User: The target is a DUF1488 family protein from Burkholderiales.

Target sequence (its residues take no prefix): MTEHDDDPESDFIESPLSQSVFRNGVAVRVEIYGDSRGGWILEIVDAANTSHVWNEHFETDQQALAEALRALDEEPLTFLGRATDRPLN

Starting antibody Fv (heavy chain H: and light chain L:, each numbered sequentially): VH: EVQLQQPGPVLVKPGASVRMSCKASGYTSNLYLVNWVKQSHGKSLEWIGIILSSGGSTKYNQKFKGKATLTVDTSSSTAYMELNSLTSEDSAVYYCTRKDLPESGEPAKYYWGQGTSVTVSS VL: DVVLTQTPLSLPVNIGDQASISCKSTKSLVDEDRVASLDWYLQKPGQSPQLLIYLVSNRFSGVPDRFSGSGSGTDFTLKISRVEAEDLGVYYCFQRDYGYTFGSGTKLEIK

Modelled complex:
Amino acid sequence: MTEHDDDPESDFIESPLSQSVFRNGVAVRVEIYGDSRGGWILEIVDAANTSHVWNEHFETDQQALAEALRALDEEPLTFLGRATDRPLN
Amino acid sequence: EVQLQQPGPVLVKPGASVRMSCKASGYTSNLYLVNWVKQSHGKSLEWIGIILSSGGSTKYNQKFKGKATLTVDTSSSTAYMELNSLTSEDSAVYYCTRKDLPESGEPAKYYWGQGTSVTVSS
Amino acid sequence: DVVLTQTPLSLPVNIGDQASISCKSTKSLVDEDRVASLDWYLQKPGQSPQLLIYLVSNRFSGVPDRFSGSGSGTDFTLKISRVEAEDLGVYYCFQRDYGYTFGSGTKLEIK
């Protein structure tokens, strides 16, 4: 959890599920951003500082995190810190 | 190339409000985050809050709730911070910093404004 | 809140020296299975801060390889293998695991 002192106000801009993870030999940052319409934006920033943003907005931040972890496990070459032309959807 | 423009130094009286801008010029993403950071003279940096361009969602450092208000005008790619009920403790340099969420496969891009110096003087 | 304490507060060096800056957190920044969200910034004289290192050890684009970061839990280190004039300024660690907090700062300056 990256929240400041468990802020009692809803954190619409950054989910408390946002986290840095170590997967497949690399450290990446999973960023999950809320919008005012109840959707969630998913970004992975890889070890070379490459941003991977999903076009899909998620209904919950748990779903966004689950997709991030799925992608890291199932598409590990995408996140090794090299440029990629694979689409994210 | 993206540049963040912030207004030059301002001198204000105690009790007043100030609204400062953070305007991006050049090619930019439509999806971006703007953070605001306070640096008092001789002191460390303090994070004030963050705003998302889409939908205007915000999060504040508890210390600055009620003091700072963040907004975005997406049509002009400009973020704003308003500080109210100013006291001498609000005298500082205020930086905006922006993270663009680019198309996949591009480096994450981070930009800093040059800072706005606010002096609160009676 | 988490406090990040940097040592030393001032680090005088000669050009070409190795430099080492410590950042200590009052609380462990990561679970056993995650990496700390700890970054390093440099603020050169008269400039805004610029990102050097993110996620403990990842160099930001364009940052020379003489900069390296390491650490875990409560103890983190930034090293500069051979200081150059352009490296002078104030270094800040920054954490995003428990709120957003900057370190106290370390000024790298000429002896």

Advisor: Every structure and binding outcome here comes from prediction, not measurement.

User: The first candidate has S to R at position H:54, G to W at H:55 and A to Y at H:108. H:S54 has no steady contact, H:G55 grazes S36, and H:A108 hydrogen-bonds to N49 through its backbone. What happens?

Advisor: It is predicted to bind better and becomes the parent sequence. The pose shifts: H:W55 covers G34, D35, G39, I41 and H57, H:Y108 lies against V45 and N49, and H:R54 makes only glancing contacts. H:L33, H:I50 and H:L52 now meet F12. Added aromatic surface probably helps, though no mutation is isolated.

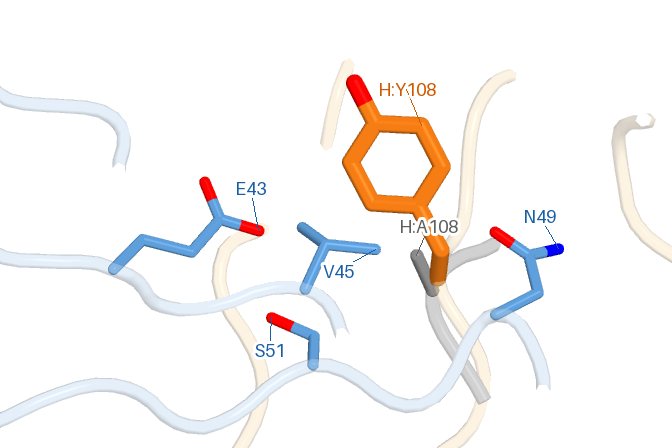
A to Y at H:108 near V45 and N49, with the old side chain gray, the new one orange and target residues blue. Dashes in these pictures mark polar contacts in a single prediction; the text counts only contacts that most of the models share.

User: Next come L to N at H:52, S to T at H:104 and Y to R at L:100. The leucine rests on F12 and I41, the serine hydrogen-bonds to H52, and the tyrosine to E14.

Advisor: Predicted binding is weaker. L:R100 forms a salt bridge with E14, but the pose moves, H:N52 only brushes F12, and H:T104 loses the hydrogen bond. Reduced hydrophobic contact may contribute.

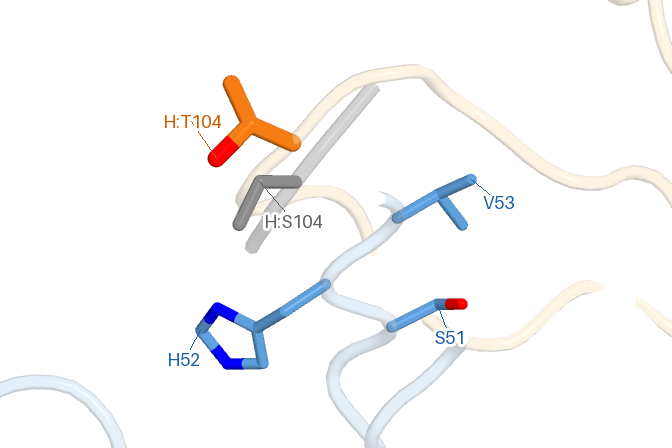
S to T at H:104, beside S51, H52 and V53.

User: What about I to R at H:50, S to E at H:104 and Y to V at H:108? These touch F12, H52, and V45 and N49, respectively.

Advisor: This candidate scores far below the parent sequence, and no reliable complex emerges. A charge beside F12 could be costly, but the cause is unresolved.

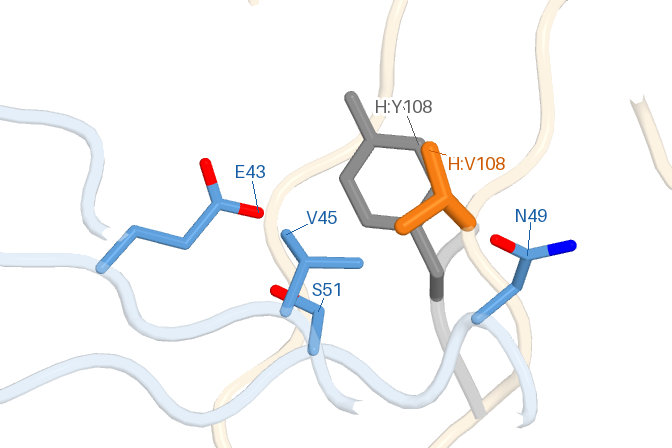
Y to V at H:108, with V45, N49 and S51.

User: And L to R at H:101 alone, where CDR-H3 leans on Y33?

Advisor: It is predicted to bind far worse. The arginine meets V53 instead of Y33, and H:L52 loses I41. This spot seems to suit a nonpolar side chain better than a long, charged one.

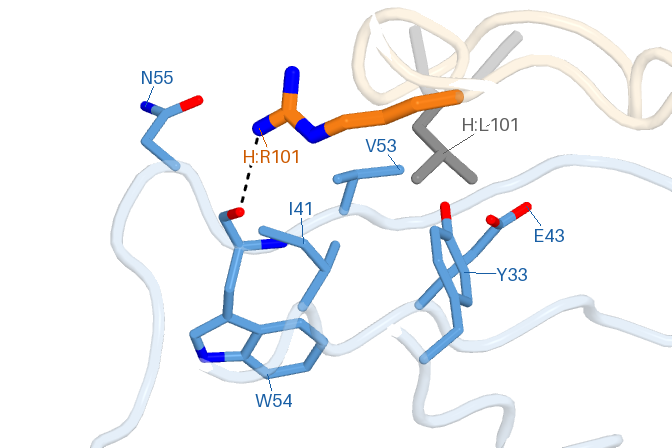
L to R at H:101, near Y33 and V53.

User: In CDR-L1, L:S37 hydrogen-bonds to R29. How does S to G fare?

Advisor: The mutation is predicted to impair binding. Glycine makes no lasting contact; the missing hydroxyl or a looser loop could be responsible.

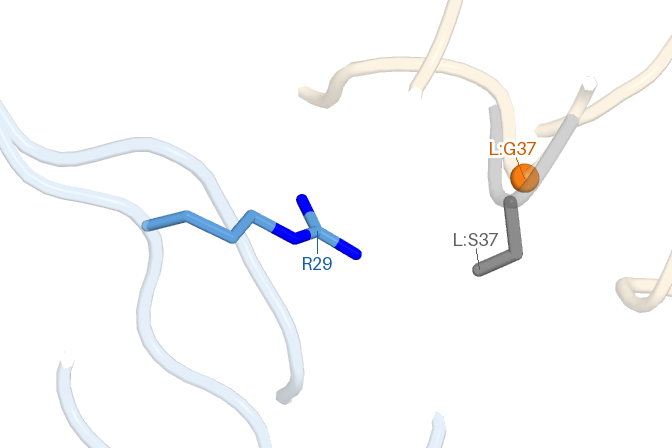
S to G at L:37, beside R29.

User: What does K to P at L:27 do? The lysine has no steady target contact.

Advisor: Predicted binding is about the same, so the parent sequence stays. Proline is also clear of the target, and the loop apparently tolerates it.

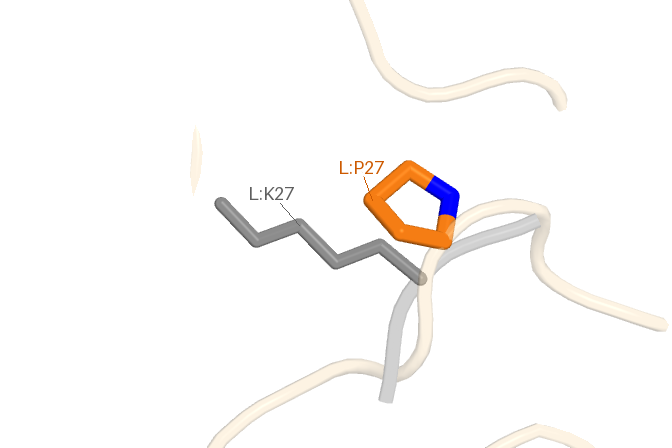
K to P at L:27, with the old binder overlaid on the new pose and no target residue nearby.

User: Consider W to G at H:55, S to N at H:57 and Y to A at H:108. The rings cover the I41 patch and V45 and N49, while the serine touches D11 and F12 and hydrogen-bonds to D35.

Advisor: The combination is computed to be unfavorable. In a shifted pose, H:N57 keeps the serine's contacts, but H:G55 holds nothing and H:A108 retains just a backbone bond to N49. Losing both rings without replacement contacts is the likely cost.

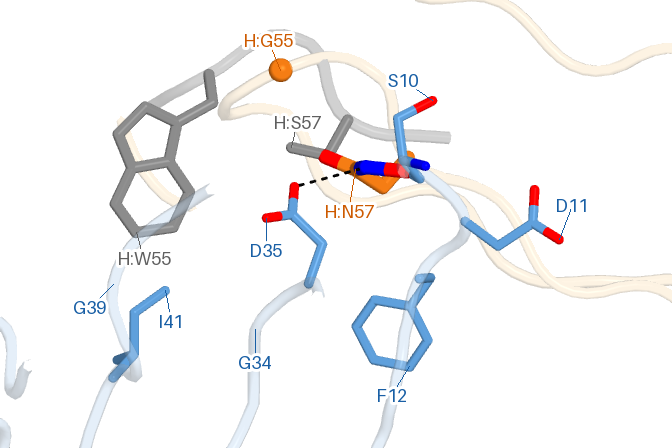
S to N at H:57 and W to G at H:55, near F12, D35 and I41.

User: Framework residue L:Y54 touches V45 and hydrogen-bonds to N49. What comes of Y to G?

Advisor: It scores above the parent sequence and replaces it. Glycine itself touches nothing, but the pose shifts: L:N58 reaches A47, L:F60 reaches N49, and L:V35 gains a hydrogen bond to S20, while CDR-H3 gives up contacts with S51 and V45. Removing the ring may let the light chain settle closer.

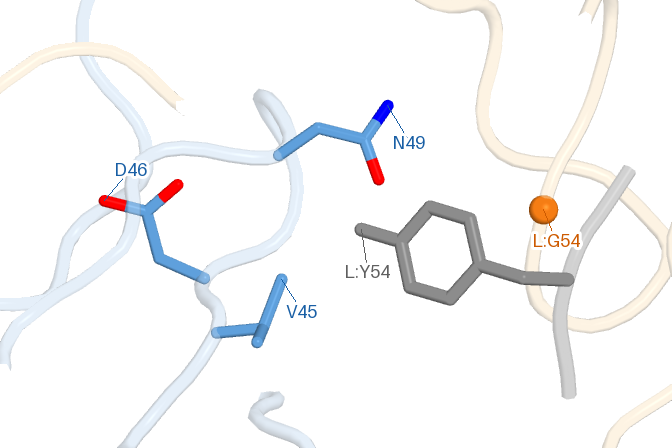
Y to G at L:54, near V45, D46 and N49.

User: Now take Y to E at H:108, F to L at L:60 and S to T at L:61. Both rings touch N49, the tyrosine also meets S51, and the serine skims T84 and D85.

Advisor: Predicted binding is weaker. The pose changes, leaving H:E108 with a backbone bond to S51, L:L60 against A48 and L:T61 free. L:R59 also loses its bond to N49, so a looser hold on that residue is a plausible cause.

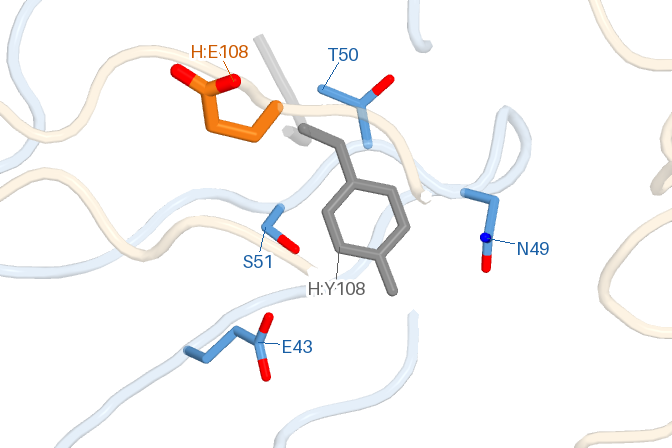
Y to E at H:108, near N49, T50 and S51.

User: How about R to K at H:54, which lightly touches I41, N55 and H57?

Advisor: The two score about level, and the arginine stays. Lysine still grazes I41 and H57, suggesting that either cation serves at this edge.

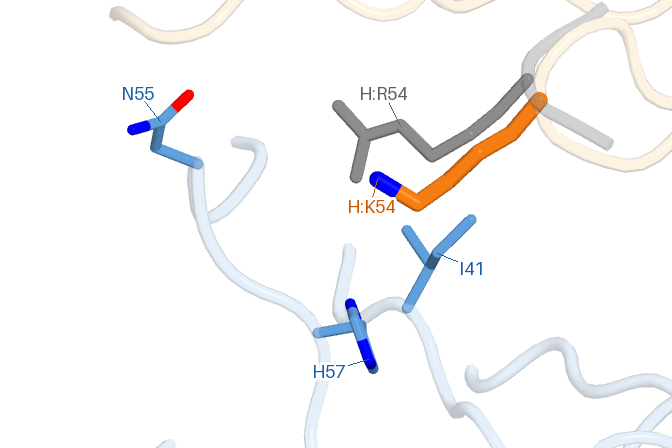
R to K at H:54, with I41, N55 and H57.

User: And W to N at H:55? The ring currently spans D35, R37, G39, I41 and H57.

Advisor: Predicted binding hardly changes, and the tryptophan is kept. With the pose adjusted, asparagine hydrogen-bonds to D35 and R37, while H:R54 gains a salt bridge with D35. Polar contacts seem to compensate for the ring.

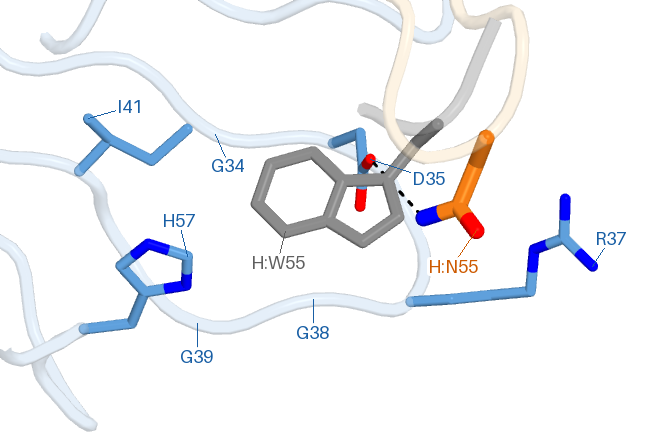
W to N at H:55, near D35, R37 and I41.

User: Another candidate has S to Y at H:57, K to F at H:59 and R to N at L:96. The serine contacts D11, F12 and D35, the lysine rests on F12, and the arginine pairs with E31.

Advisor: It is predicted to bind far worse, with no dependable placement on the target. Crowding around F12 or losing the E31 salt bridge might explain this, but the effects cannot be separated.

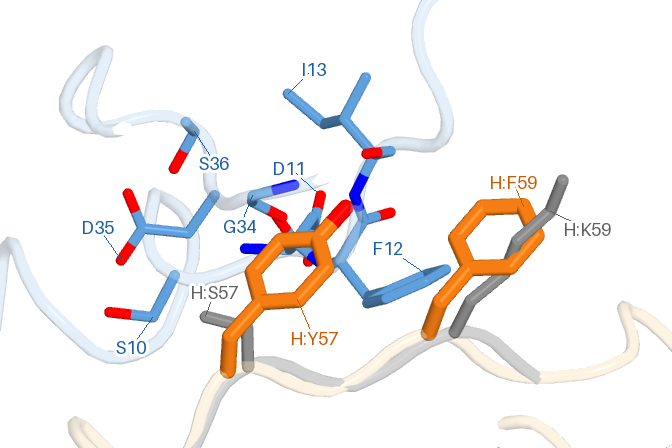
S to Y at H:57 and K to F at H:59, overlaid on the earlier pose near D11, F12 and D35.

User: L:R34 lies against Q19. What does R to Q do?

Advisor: This is predicted to improve binding and gives the new parent sequence. Glutamine keeps Q19, adds S20 and hydrogen-bonds to its backbone, so a shorter, neutral side chain may fit this strand better. The bond from L:S37 to R29 disappears, suggesting it is not essential.

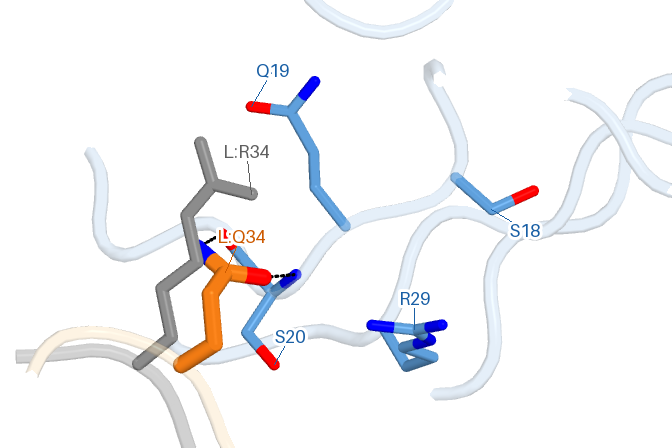
R to Q at L:34, beside Q19 and S20.

User: What about S to D at H:104, which by now has no steady contact?

Advisor: The computed effect is neutral, so serine remains. Aspartate finds no partner either, which probably makes its charge unimportant.

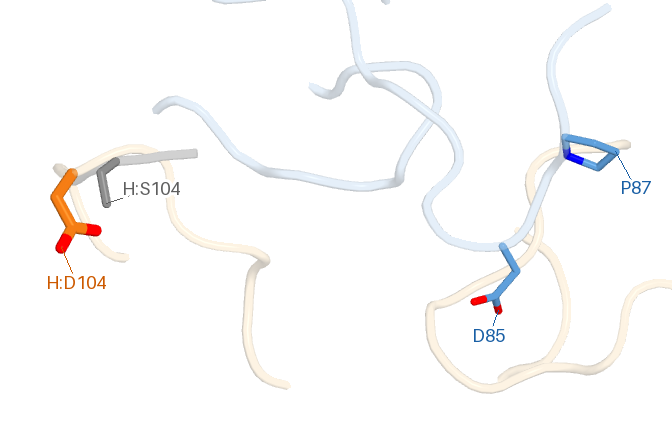
S to D at H:104, with D85 and P87.

User: And E to G at H:106, which brushes T50 and S51?

Advisor: It scores below the parent sequence. Glycine gains a backbone bond to S51, while H:E103 loses N55. These contacts do not clearly explain the result; extra loop flexibility might.

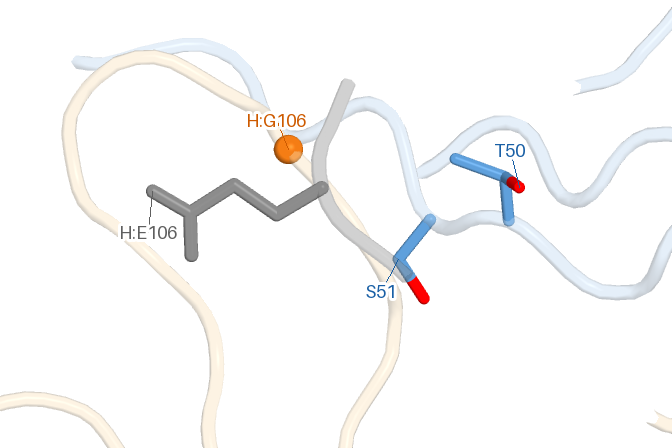
E to G at H:106, near T50 and S51.

User: H:G105 makes light contact with T50, S51 and H52. How does G to V fare?

Advisor: Predicted binding is far weaker. Valine presses against H52 and new polar contacts form elsewhere, but H:L101 loses Y33 and H:K59 loses its salt bridge with E14. A branched side chain probably distorts this loop.

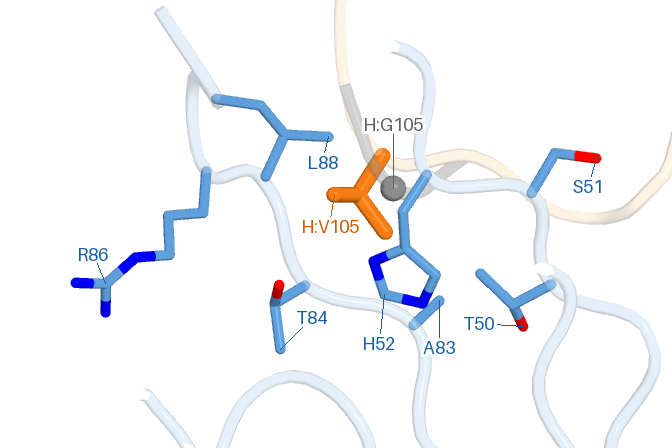
G to V at H:105, near T50, S51 and H52.

User: Which design is best overall, and what does this target want?

Advisor: The best carries H:R54, H:W55, H:Y108, L:Q34 and L:G54, and is predicted to bind far better than the start.

Its sequence: VH: EVQLQQPGPVLVKPGASVRMSCKASGYTSNLYLVNWVKQSHGKSLEWIGIILSRWGSTKYNQKFKGKATLTVDTSSSTAYMELNSLTSEDSAVYYCTRKDLPESGEPYKYYWGQGTSVTVSS VL: DVVLTQTPLSLPVNIGDQASISCKSTKSLVDEDQVASLDWYLQKPGQSPQLLIGLVSNRFSGVPDRFSGSGSGTDFTLKISRVEAEDLGVYYCFQRDYGYTFGSGTKLEIK

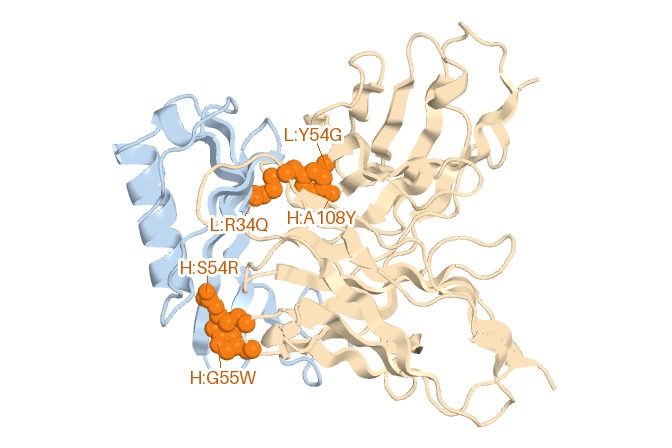
The final complex, with the target pale blue, the binder pale orange and mutated side chains as orange spheres.

The predictions favor a hydrophobic center: H:L31, H:L33, H:I50 and H:L52 over I41 and F12, and H:L101 against Y33 and V53. Around it, H:K59, H:K99 and L:R96 pair with E14, E43 and E31, and the small, polar H:S57 bonds to D35, though these roles are not tested singly.

H:55 accepts either a broad ring or a hydrogen-bonding asparagine, and H:54 either arginine or lysine. The rings of H:Y108 and L:F60 flank N49, while neutral L:Q34 suits S20 and glycine appears to leave useful room at L:54.

The predictions disfavor arginine at H:101, valine in place of H:G105, and glycine at H:106 or L:37. Evidence against polar residues at H:50 and H:52, or large rings at H:57 and H:59, is less certain because it comes only from combined mutations.